# Replacing residues in an antibody Fv against a histidine kinase

The target, a histidine kinase sequence from Actinomycetes: MTLEALRDDDTSPPHGLDDVSDLVRRARTAGLDATLTIEGRRDGVPVAVDRTAYRIVQESLTNIARHAAAATASVRIDYRPDALVIQVDDDGEATQDTPPVPGVGLLGMRERVTALGGHLRAAPRGEGGFTVQAGLPVGRTS

The starting Fv, with heavy (HC) and light (LC) chains each numbered sequentially: VH: QVQLVESGPGRVKPSQTLSLTCTVSGDSISSSGYAWNWIRQPAGKELEWIGRINFKGITNYNPSLKSRVTISVDRSKNEFSLTLNSVTAADTAVYFCGRLEGEGPIDYWGQGTLVTVSS VL: AIQMTQSPSTLSASVGDRVTITCRASQDIYKALAWYQQKPGKAPKLLIYDISKLQSGVPTRFSGSGSGTEFTLTISSLQPDDFASYYCQQDLNTVTFGRGTKVEIK

This is the structural model for those sequences.
């Protein structure tokens, strides 16, 4: 798999939720059969949350491509009234015996998510593979 | 230019297994970035995607058919195949194979082959 | 699964008419939408991908537009060769097609 398929062009505008489908489809070009499911209706998502959501998906797919020897990945975006929930699952080689230490990129993302008042969990799945789940608040008035 | 040709039996008895092969010419099924699809269309009805197998051998199937479907490749013959178990009359359709490049739609289609499920 | 609702199911028009076919997705599919033309006894032919990009060799009287969950295929001046069935398709999560629109002349 090539990590270059998931890299952003430095000359483009900052990416957000509108660009997540492109990440998913580019992952397919690299041989990772990724899908995107969207629940709820997008309404009132702050710019910082919008951009952070994109980075979570990008970093998660990059880690799957680099480390997991995974065949498939599923991205779920759930627009809730008070939160944006993002979940990325893969069917790779991570097990419950794998230490739950996220990569350097995900550690930075956890700090970013926490600064926005959210949370990020990254751990092996019980049946094999890995999960990244983030909740980001969207009820803030600006 | 890429050509795809479906082949297989025109009739299958209920409860048996339908097997089809798509022969690809003008390109390799191992070429990076491509996925190879099966689609079917009952007479006068909607197109239904069955599934795909990509250049790395990774499969993705229509959830409504997943329990009965297998898609595989034979790289030495430049072919990919469909197996559909436990067929019924509802599986009577024209079956197409198709190529998908990367982030795109299905850009090359075979001519289709009619498979009739009947006693 | 993402459902694609296509309308109308059948459309009658005269040569030279502007024809519009609509397709609605059950969720935001961004730009993961294509349009196909199918004539009786033939395989579908790709017309438009990524909402509005014309496939090579497709006449410019065909155009696509839309965003999010609602999309249109337009034929600006219907020709006799355009009488066929038309299907929309999403590829964001698995692949699903609309039920088709049959365009009949007259």
């Amino acid at each position: 798999m090539t990590l270059e398929a998931l890299r952003d062009d430095d000359t483009s505008p900052p990416h957000g939720l509108d660009d997540v489908s492109d990440l998913v489809r580019r992952a397919r070009t690299a041989g990772l059969d990724a899908t995107l499911t969207i629940e709820g209706r997008r309404d009132g998502v702050p710019v910082a949350v919008d951009r952070t959501a994109y980075r979570i998906v990008q970093e998660s797919l990059t880690n799957i491509a680099r480390h997991a020897a995974a065949a498939t990945a599923s991205v779920r975006i759930d627009y809730r009234p008070d939160a944006l929930v993002i979940q990325v699952d893969d069917d790779g080689e991570a097990t419950q015996d794998t230490p739950p230490v996220p990569g350097v990129g995900l550690l930075g993302m956890r700090e970013r998510v926490t600064a926005l008042g959210g949370h990020l969990r990254a751990a092996p799945r019980g049946e094999g593979g890995f999960t990244v789940q983030a909740g980001l608040p969207v009820g803030r008035t600006s | 230019q890429v050509q795809l040709v479906e082949s297989g039996p025109g009739r299958v008895k209920p409860s048996q297994t339908l097997s089809l092969t798509c022969t690809v010419s003008g390109d390799s099924i191992s070429s990076s970035g491509y996925a190879w699809n099966w689609i079917r269309q009952p007479a006068g009805k909607e197109l239904e995607w069955i599934g795909r197998i990509n250049f790395k051998g990774i499969t993705n199937y229509n959830p409504s058919l997943k329990s009965r479907v297998t898609i595989s490749v034979d790289r030495s013959k430049n072919e990919f195949s469909l197996t559909l178990n436990s067929v019924t009359a509802a599986d009577t359709a024209v079956y197409f194979c198709g190529r998908l490049e990367g982030e795109g739609p299905i850009d090359y289609w075979g001519q289709g082959t009619l498979v009739t499920v009947s006693s | 699964a993402i459902q694609m609702t296509q309308s109308p199911s059948t459309l009658s028009a005269s040569v030279g008419d502007r024809v519009t076919i609509t397709c609605r997705a059950s969720q935001d599919i961004y730009k993961a939408l294509a349009w196909y033309q199918q004539k009786p006894g033939k395989a579908p032919k790709l017309l438009i991908y990524d909402i509005s990009k014309l496939q090579s060799g497709v006449p410019t009287r065909f155009s696509g537009s839309g965003s999010g969950t609602e999309f249109t295929l337009t034929i600006s001046s219907l020709q006799p060769d355009d009488f066929a069935s038309y299907y929309c398709q999403q590829d964001l999560n698995t692949v699903t097609f609309g039920r088709g629109t049959k365009v009949e002349i007259k």

All structures and outcomes here are computed predictions, with nothing measured in a lab.

## HC glutamate 103 to aspartate

In this mutant, the binder's predicted hold on the target is weaker than that of the starting baseline. HC Glu103 rests against target Arg25 and Arg26. The shorter aspartate keeps its Arg25 contacts but no longer reaches Arg26, and LC Asp91 loses its salt bridge to target Arg28. Either loss may contribute.

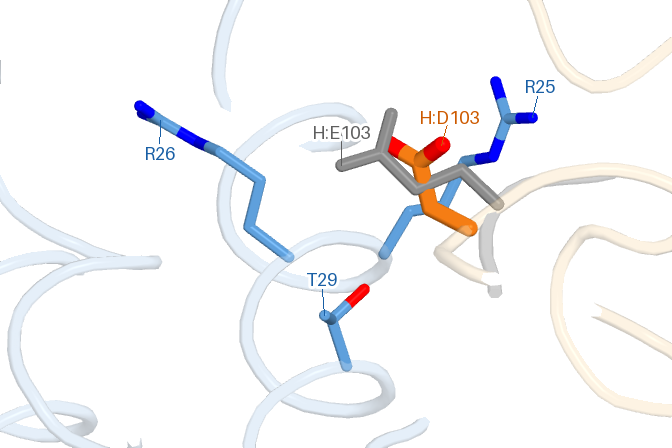
HC glutamate 103 (gray) to aspartate (orange), with target Arg25, Arg26 and Thr29 in blue. Only one of the repeated predictions is pictured each time, with dashes for its possible hydrogen bonds; the text counts only contacts that most of the models share.

## LC aspartate 91 to serine

Given serine here, the mutant is expected to fall far short of the baseline in binding. LC Asp91, in CDR-L3, forms salt bridges with target Arg25 and Arg28, whereas serine only grazes Arg28. Removing the negative charge between these arginines probably explains much of the drop.

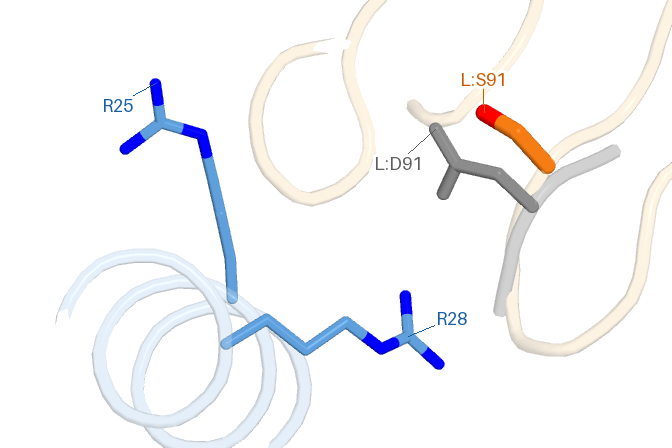
LC aspartate 91 to serine, with target Arg25 and Arg28.

## HC glutamate 103 to leucine

When introduced into this binder, leucine 103 impairs predicted binding. It preserves glutamate's contacts with target Arg25 and Arg26, so local packing does not explain the result. As with aspartate, the cost may lie elsewhere: LC Asp91 loses its salt bridge to target Arg28, and LC Leu92 its backbone hydrogen bond to target Leu36.

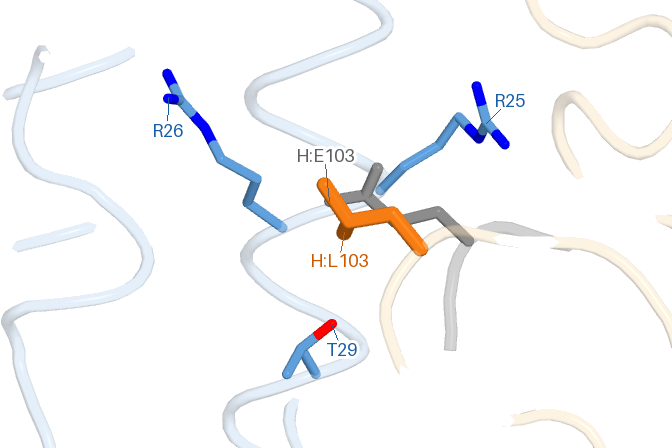
HC glutamate 103 to leucine, with target Arg25, Arg26 and Thr29.

## HC arginine 52 to isoleucine

Compared with the baseline, this mutant is modelled as a far weaker binder. HC Arg52, in CDR-H2, pairs with target Asp33 while lying near the like-charged target Arg28. The isoleucine mutant cannot be placed reliably on the target, which leaves the cause open.

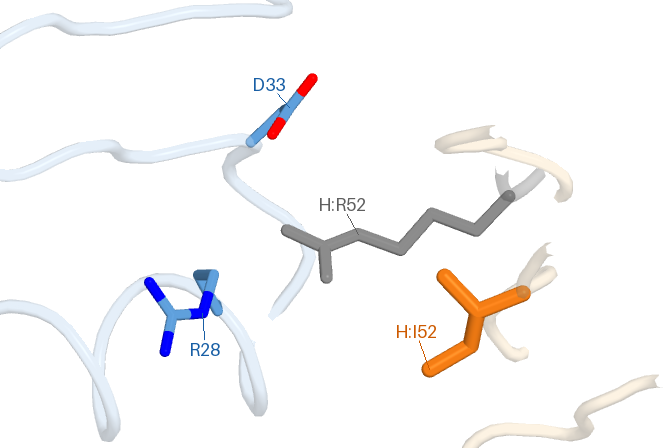
HC arginine 52 to isoleucine, with target Arg28 and Asp33.

## LC aspartate 91 to tryptophan

The computed verdict on this replacement is that binding worsens. Tryptophan lies against target Arg25 and keeps the backbone hydrogen bond to target Arg28, but the salt bridges disappear. Together with the serine result, this suggests that the site favors a negative charge, which bulk cannot fully replace.

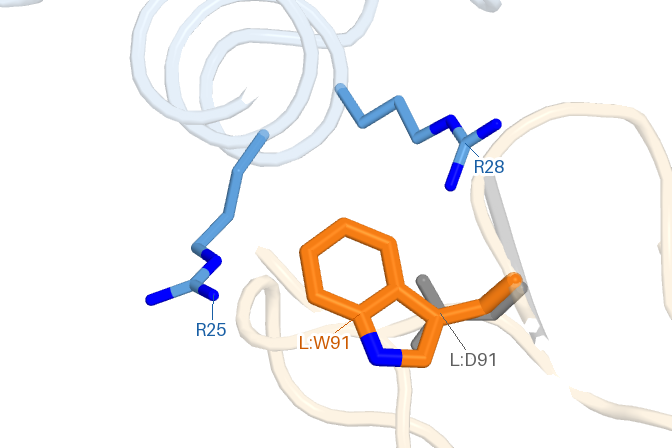
LC aspartate 91 to tryptophan, with target Arg25 and Arg28.

## HC arginine 52 to leucine

Little effect on affinity is expected from this replacement. Leucine gives up the salt bridge to target Asp33 and makes no lasting contact, while HC Lys56 gains a hydrogen bond to the backbone of target Ala30. The bridge therefore seems dispensable, and isoleucine's problem may be its branching near the backbone. The baseline keeps arginine.

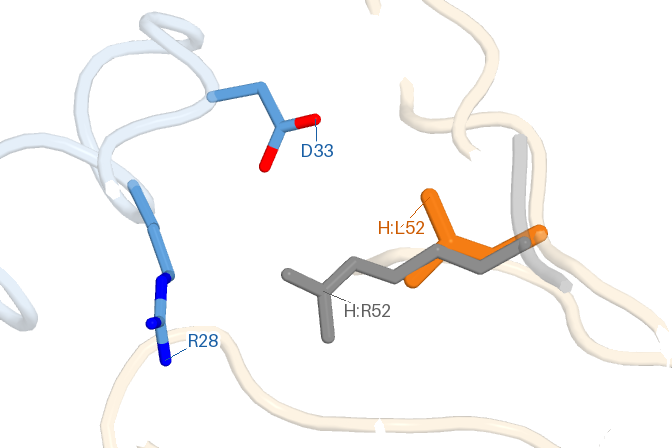
HC arginine 52 to leucine, with target Arg28 and Asp33.

## LC asparagine 93 to tyrosine

With tyrosine here, the binder's predicted hold is far weaker. LC Asn93 sits along a target strand, touching Thr35 and hydrogen bonding to Thr37. No dependable arrangement emerges for the mutant, so crowding by the ring is only a possible explanation.

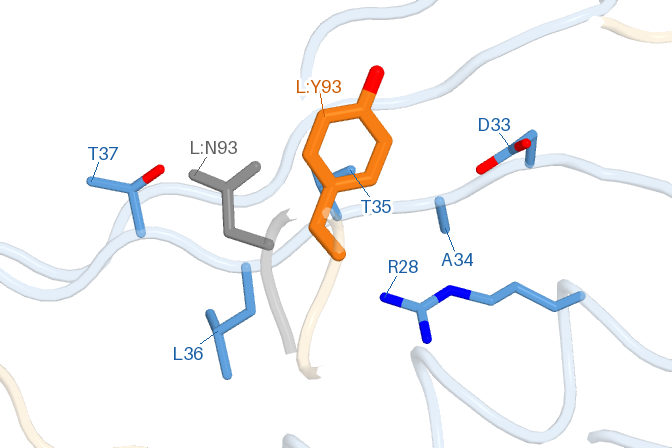
LC asparagine 93 to tyrosine, overlaid on the baseline pose, with target Arg28 and Asp33 through Thr37.

## HC lysine 56 to leucine

This mutant is expected to bind far less well than the baseline. HC Lys56, in CDR-H2, leans on Gly31 in a target loop. Leucine's placement is uncertain, though a flexible, charged side chain may suit this spot better than a branched, hydrophobic one.

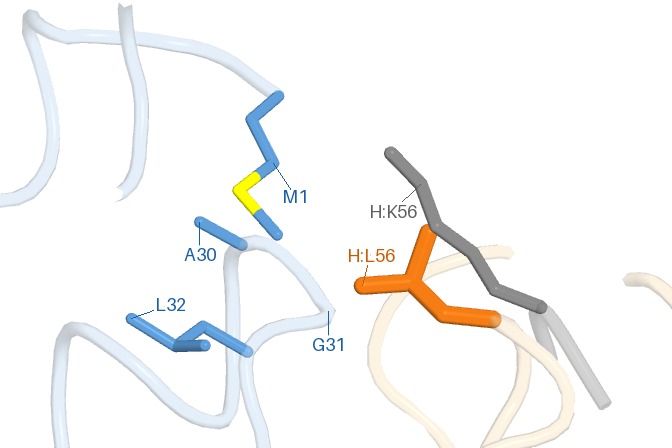
HC lysine 56 to leucine, overlaid on the baseline pose, with target Met1, Ala30, Gly31 and Leu32.

## HC glycine 104 to aspartate

Introducing aspartate at this CDR-H3 position impairs modelled binding. Glycine only brushes target Arg25, and aspartate finds no stable partner despite that nearby positive charge. LC Asp91 and LC Leu92 lose the same contacts as in the HC Glu103 mutants, suggesting that changes in this loop can unsettle the light chain's fit.

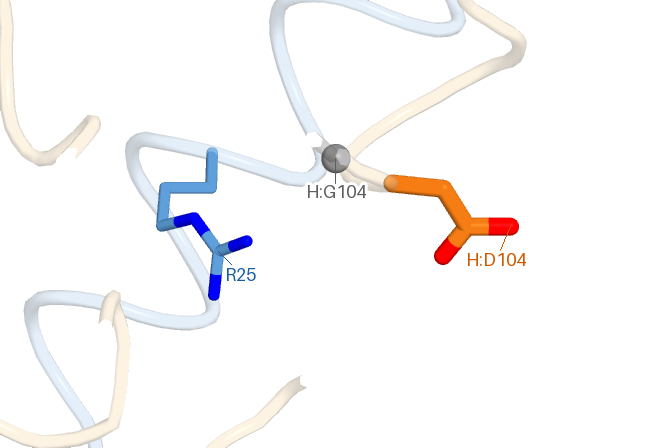
HC glycine 104 to aspartate, with target Arg25.

## LC leucine 92 to glycine

The glycine mutant is predicted to be a much weaker binder than the baseline. LC Leu92 nestles against target Ser21 and Leu36, and its backbone hydrogen bonds to target Arg28 and Leu36. Glycine removes the side chain and may loosen CDR-L3, although the mutant's structure is too uncertain to confirm this.

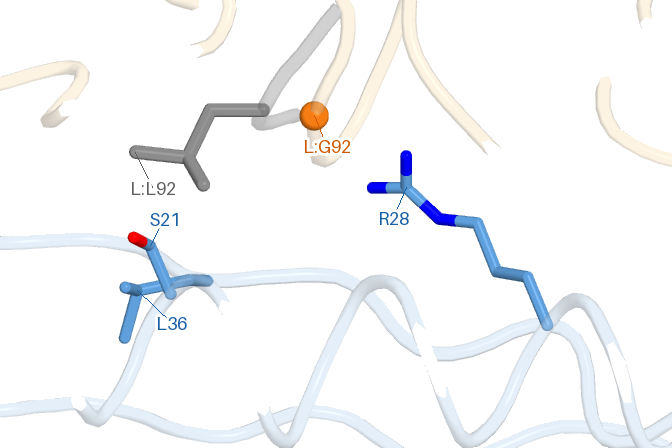
LC leucine 92 to glycine, overlaid on the baseline pose, with target Ser21, Arg28 and Leu36.

## LC tyrosine 30 to leucine

The computed verdict on this replacement is that binding improves greatly. In CDR-L1, leucine retains tyrosine's contacts with target Asp18, Ser21 and Ile38 and adds Val20. A compact aliphatic side chain plausibly fits better where this helix meets the strand.

Next door, LC Lys31 gains a salt bridge to target Asp19, while farther away HC Arg52 loses its bridge to target Asp33. This mutant becomes the baseline.

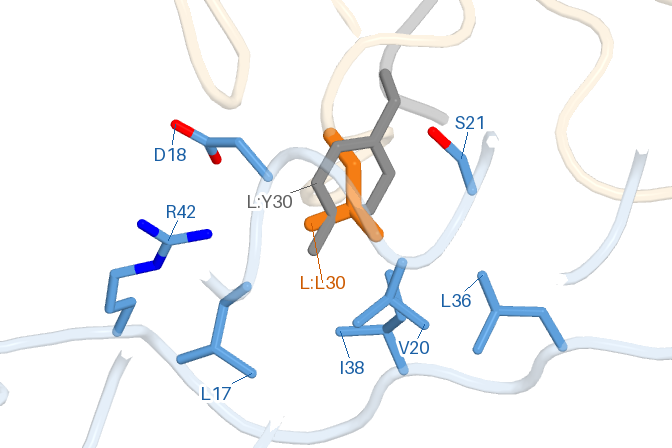
LC tyrosine 30 to leucine, with target residues including Asp18, Val20, Ser21 and Ile38.

## LC asparagine 93 to threonine

The expected effect of threonine on affinity is strongly detrimental. In the new baseline, LC Asn93 lies against target Thr35 and Leu36 and hydrogen bonds to target Arg28 and the Leu36 backbone. Threonine merely skims these residues, probably because its shorter, branched side chain lacks the amide's reach.

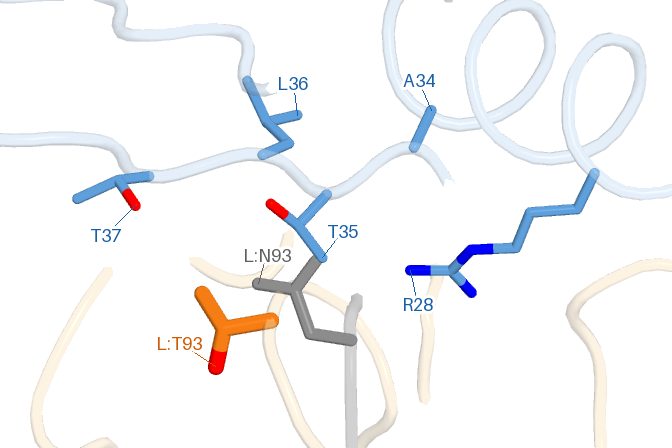
LC asparagine 93 to threonine, with target Arg28 and Ala34 through Thr37.

## LC asparagine 93 to tryptophan

In the tryptophan mutant, the modelled hold on the target is much weaker. No trustworthy pose shows what replaces asparagine's contacts along the target strand. Taken with tyrosine and threonine, the result suggests that both the size and the hydrogen bonding geometry of asparagine matter.

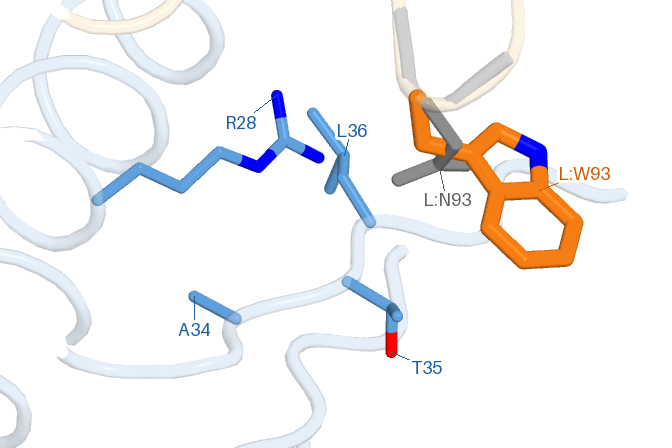
LC asparagine 93 to tryptophan, overlaid on the baseline pose, with target Arg28, Ala34, Thr35 and Leu36.

## HC alanine 35 to aspartate

Given aspartate here, the mutant is expected to surpass the baseline in binding. HC Ala35, in CDR-H1, has no persistent target contact, whereas aspartate forms a salt bridge with target Arg28 and touches Thr29.

HC Gly33 and HC Asn54 also gain hydrogen bonds to the backbone of that target helix, while LC Leu92 and LC Asn93 lose theirs to target Arg28. The heavy chain's closer engagement apparently outweighs those losses. The replacement joins LC Leu30 in the baseline.

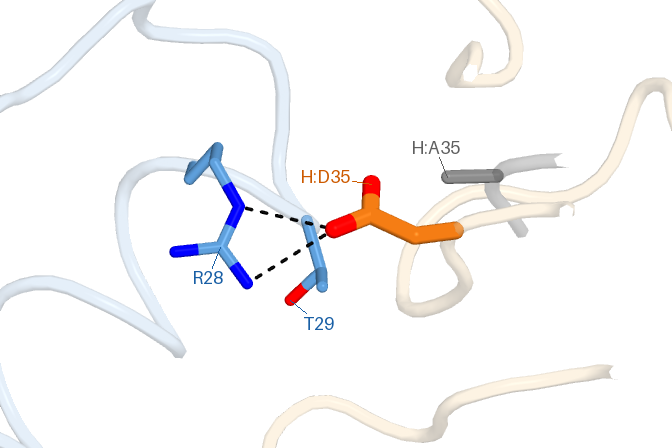
HC alanine 35 to aspartate, with target Arg28 and Thr29.

## HC glutamate 103 to aspartate, revisited

Introduced into the current baseline, this replacement has essentially no effect on predicted binding. HC Glu103 now lies near the like-charged target Asp22. Aspartate adds a salt bridge to target Arg26 but remains near Asp22, which may limit the benefit. Glutamate stays, and the contrast with the earlier result shows that a replacement's effect can depend on its background.

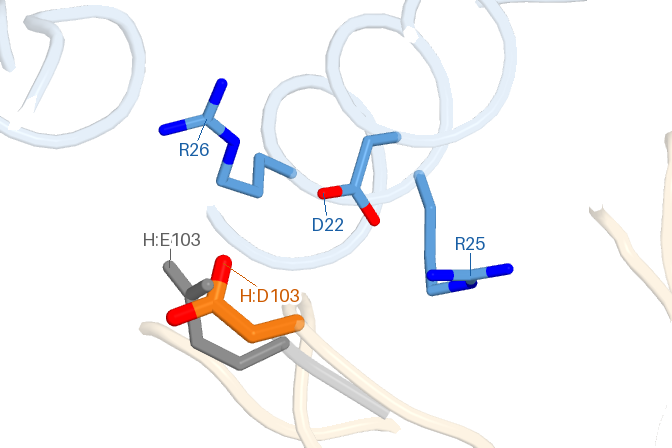
HC glutamate 103 to aspartate, with target Asp22, Arg25 and Arg26.

## HC glycine 104 to alanine

This mutant is modelled as about as effective a binder as the baseline. Alanine, like glycine, makes only glancing contact with target Arg25. HC Asp35 loses its salt bridge to target Arg28 while LC Leu92 regains a backbone hydrogen bond to that arginine, perhaps an even trade. Glycine is retained.

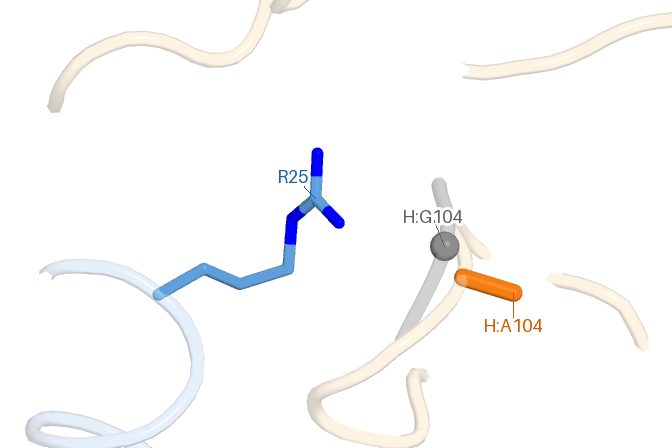
HC glycine 104 to alanine, with target Arg25.

## The resulting design and what the target favors

The best design combines LC tyrosine 30 to leucine with HC alanine 35 to aspartate. It is predicted to bind far better than the starting Fv, through a confidently modelled interface.

Its sequence: VH: QVQLVESGPGRVKPSQTLSLTCTVSGDSISSSGYDWNWIRQPAGKELEWIGRINFKGITNYNPSLKSRVTISVDRSKNEFSLTLNSVTAADTAVYFCGRLEGEGPIDYWGQGTLVTVSS VL: AIQMTQSPSTLSASVGDRVTITCRASQDILKALAWYQQKPGKAPKLLIYDISKLQSGVPTRFSGSGSGTEFTLTISSLQPDDFASYYCQQDLNTVTFGRGTKVEIK

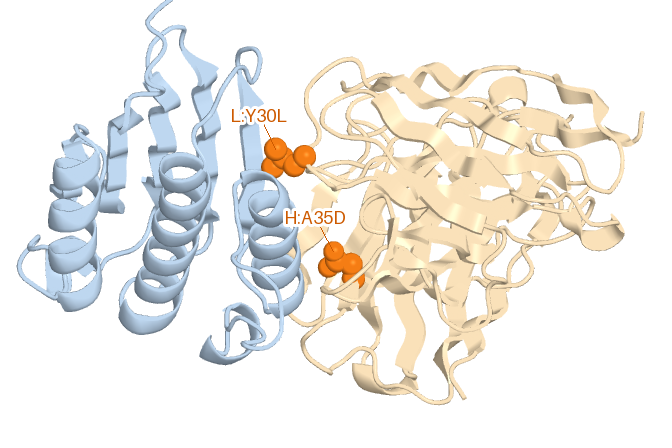
The whole final complex, with the target pale blue, the binder pale orange and the replaced side chains as orange spheres.

The predictions favor acidic side chains placed directly against the target's helical arginines: LC Asp91 and LC Asp50 at Arg25, and HC Asp35 at Arg28. They also favor leucine at LC 30, against target Val20 and Ile38, and at LC 92, against target Leu36 and Ile38. Asparagine is preferred at LC 93, where it bonds to the target strand's backbone, and lysine at HC 56, beside target Gly31.

The same predictions argue against neutralizing LC Asp91, stripping LC Leu92 of its side chain, or placing aromatics or threonine at LC 93. They also disfavor leucine at HC 56 and isoleucine at HC 52, although HC 52 tolerates leucine. None of the replacements tried at HC 103 or 104 helps, so an acid near the target's arginines appears useful only when the surrounding interface accommodates it.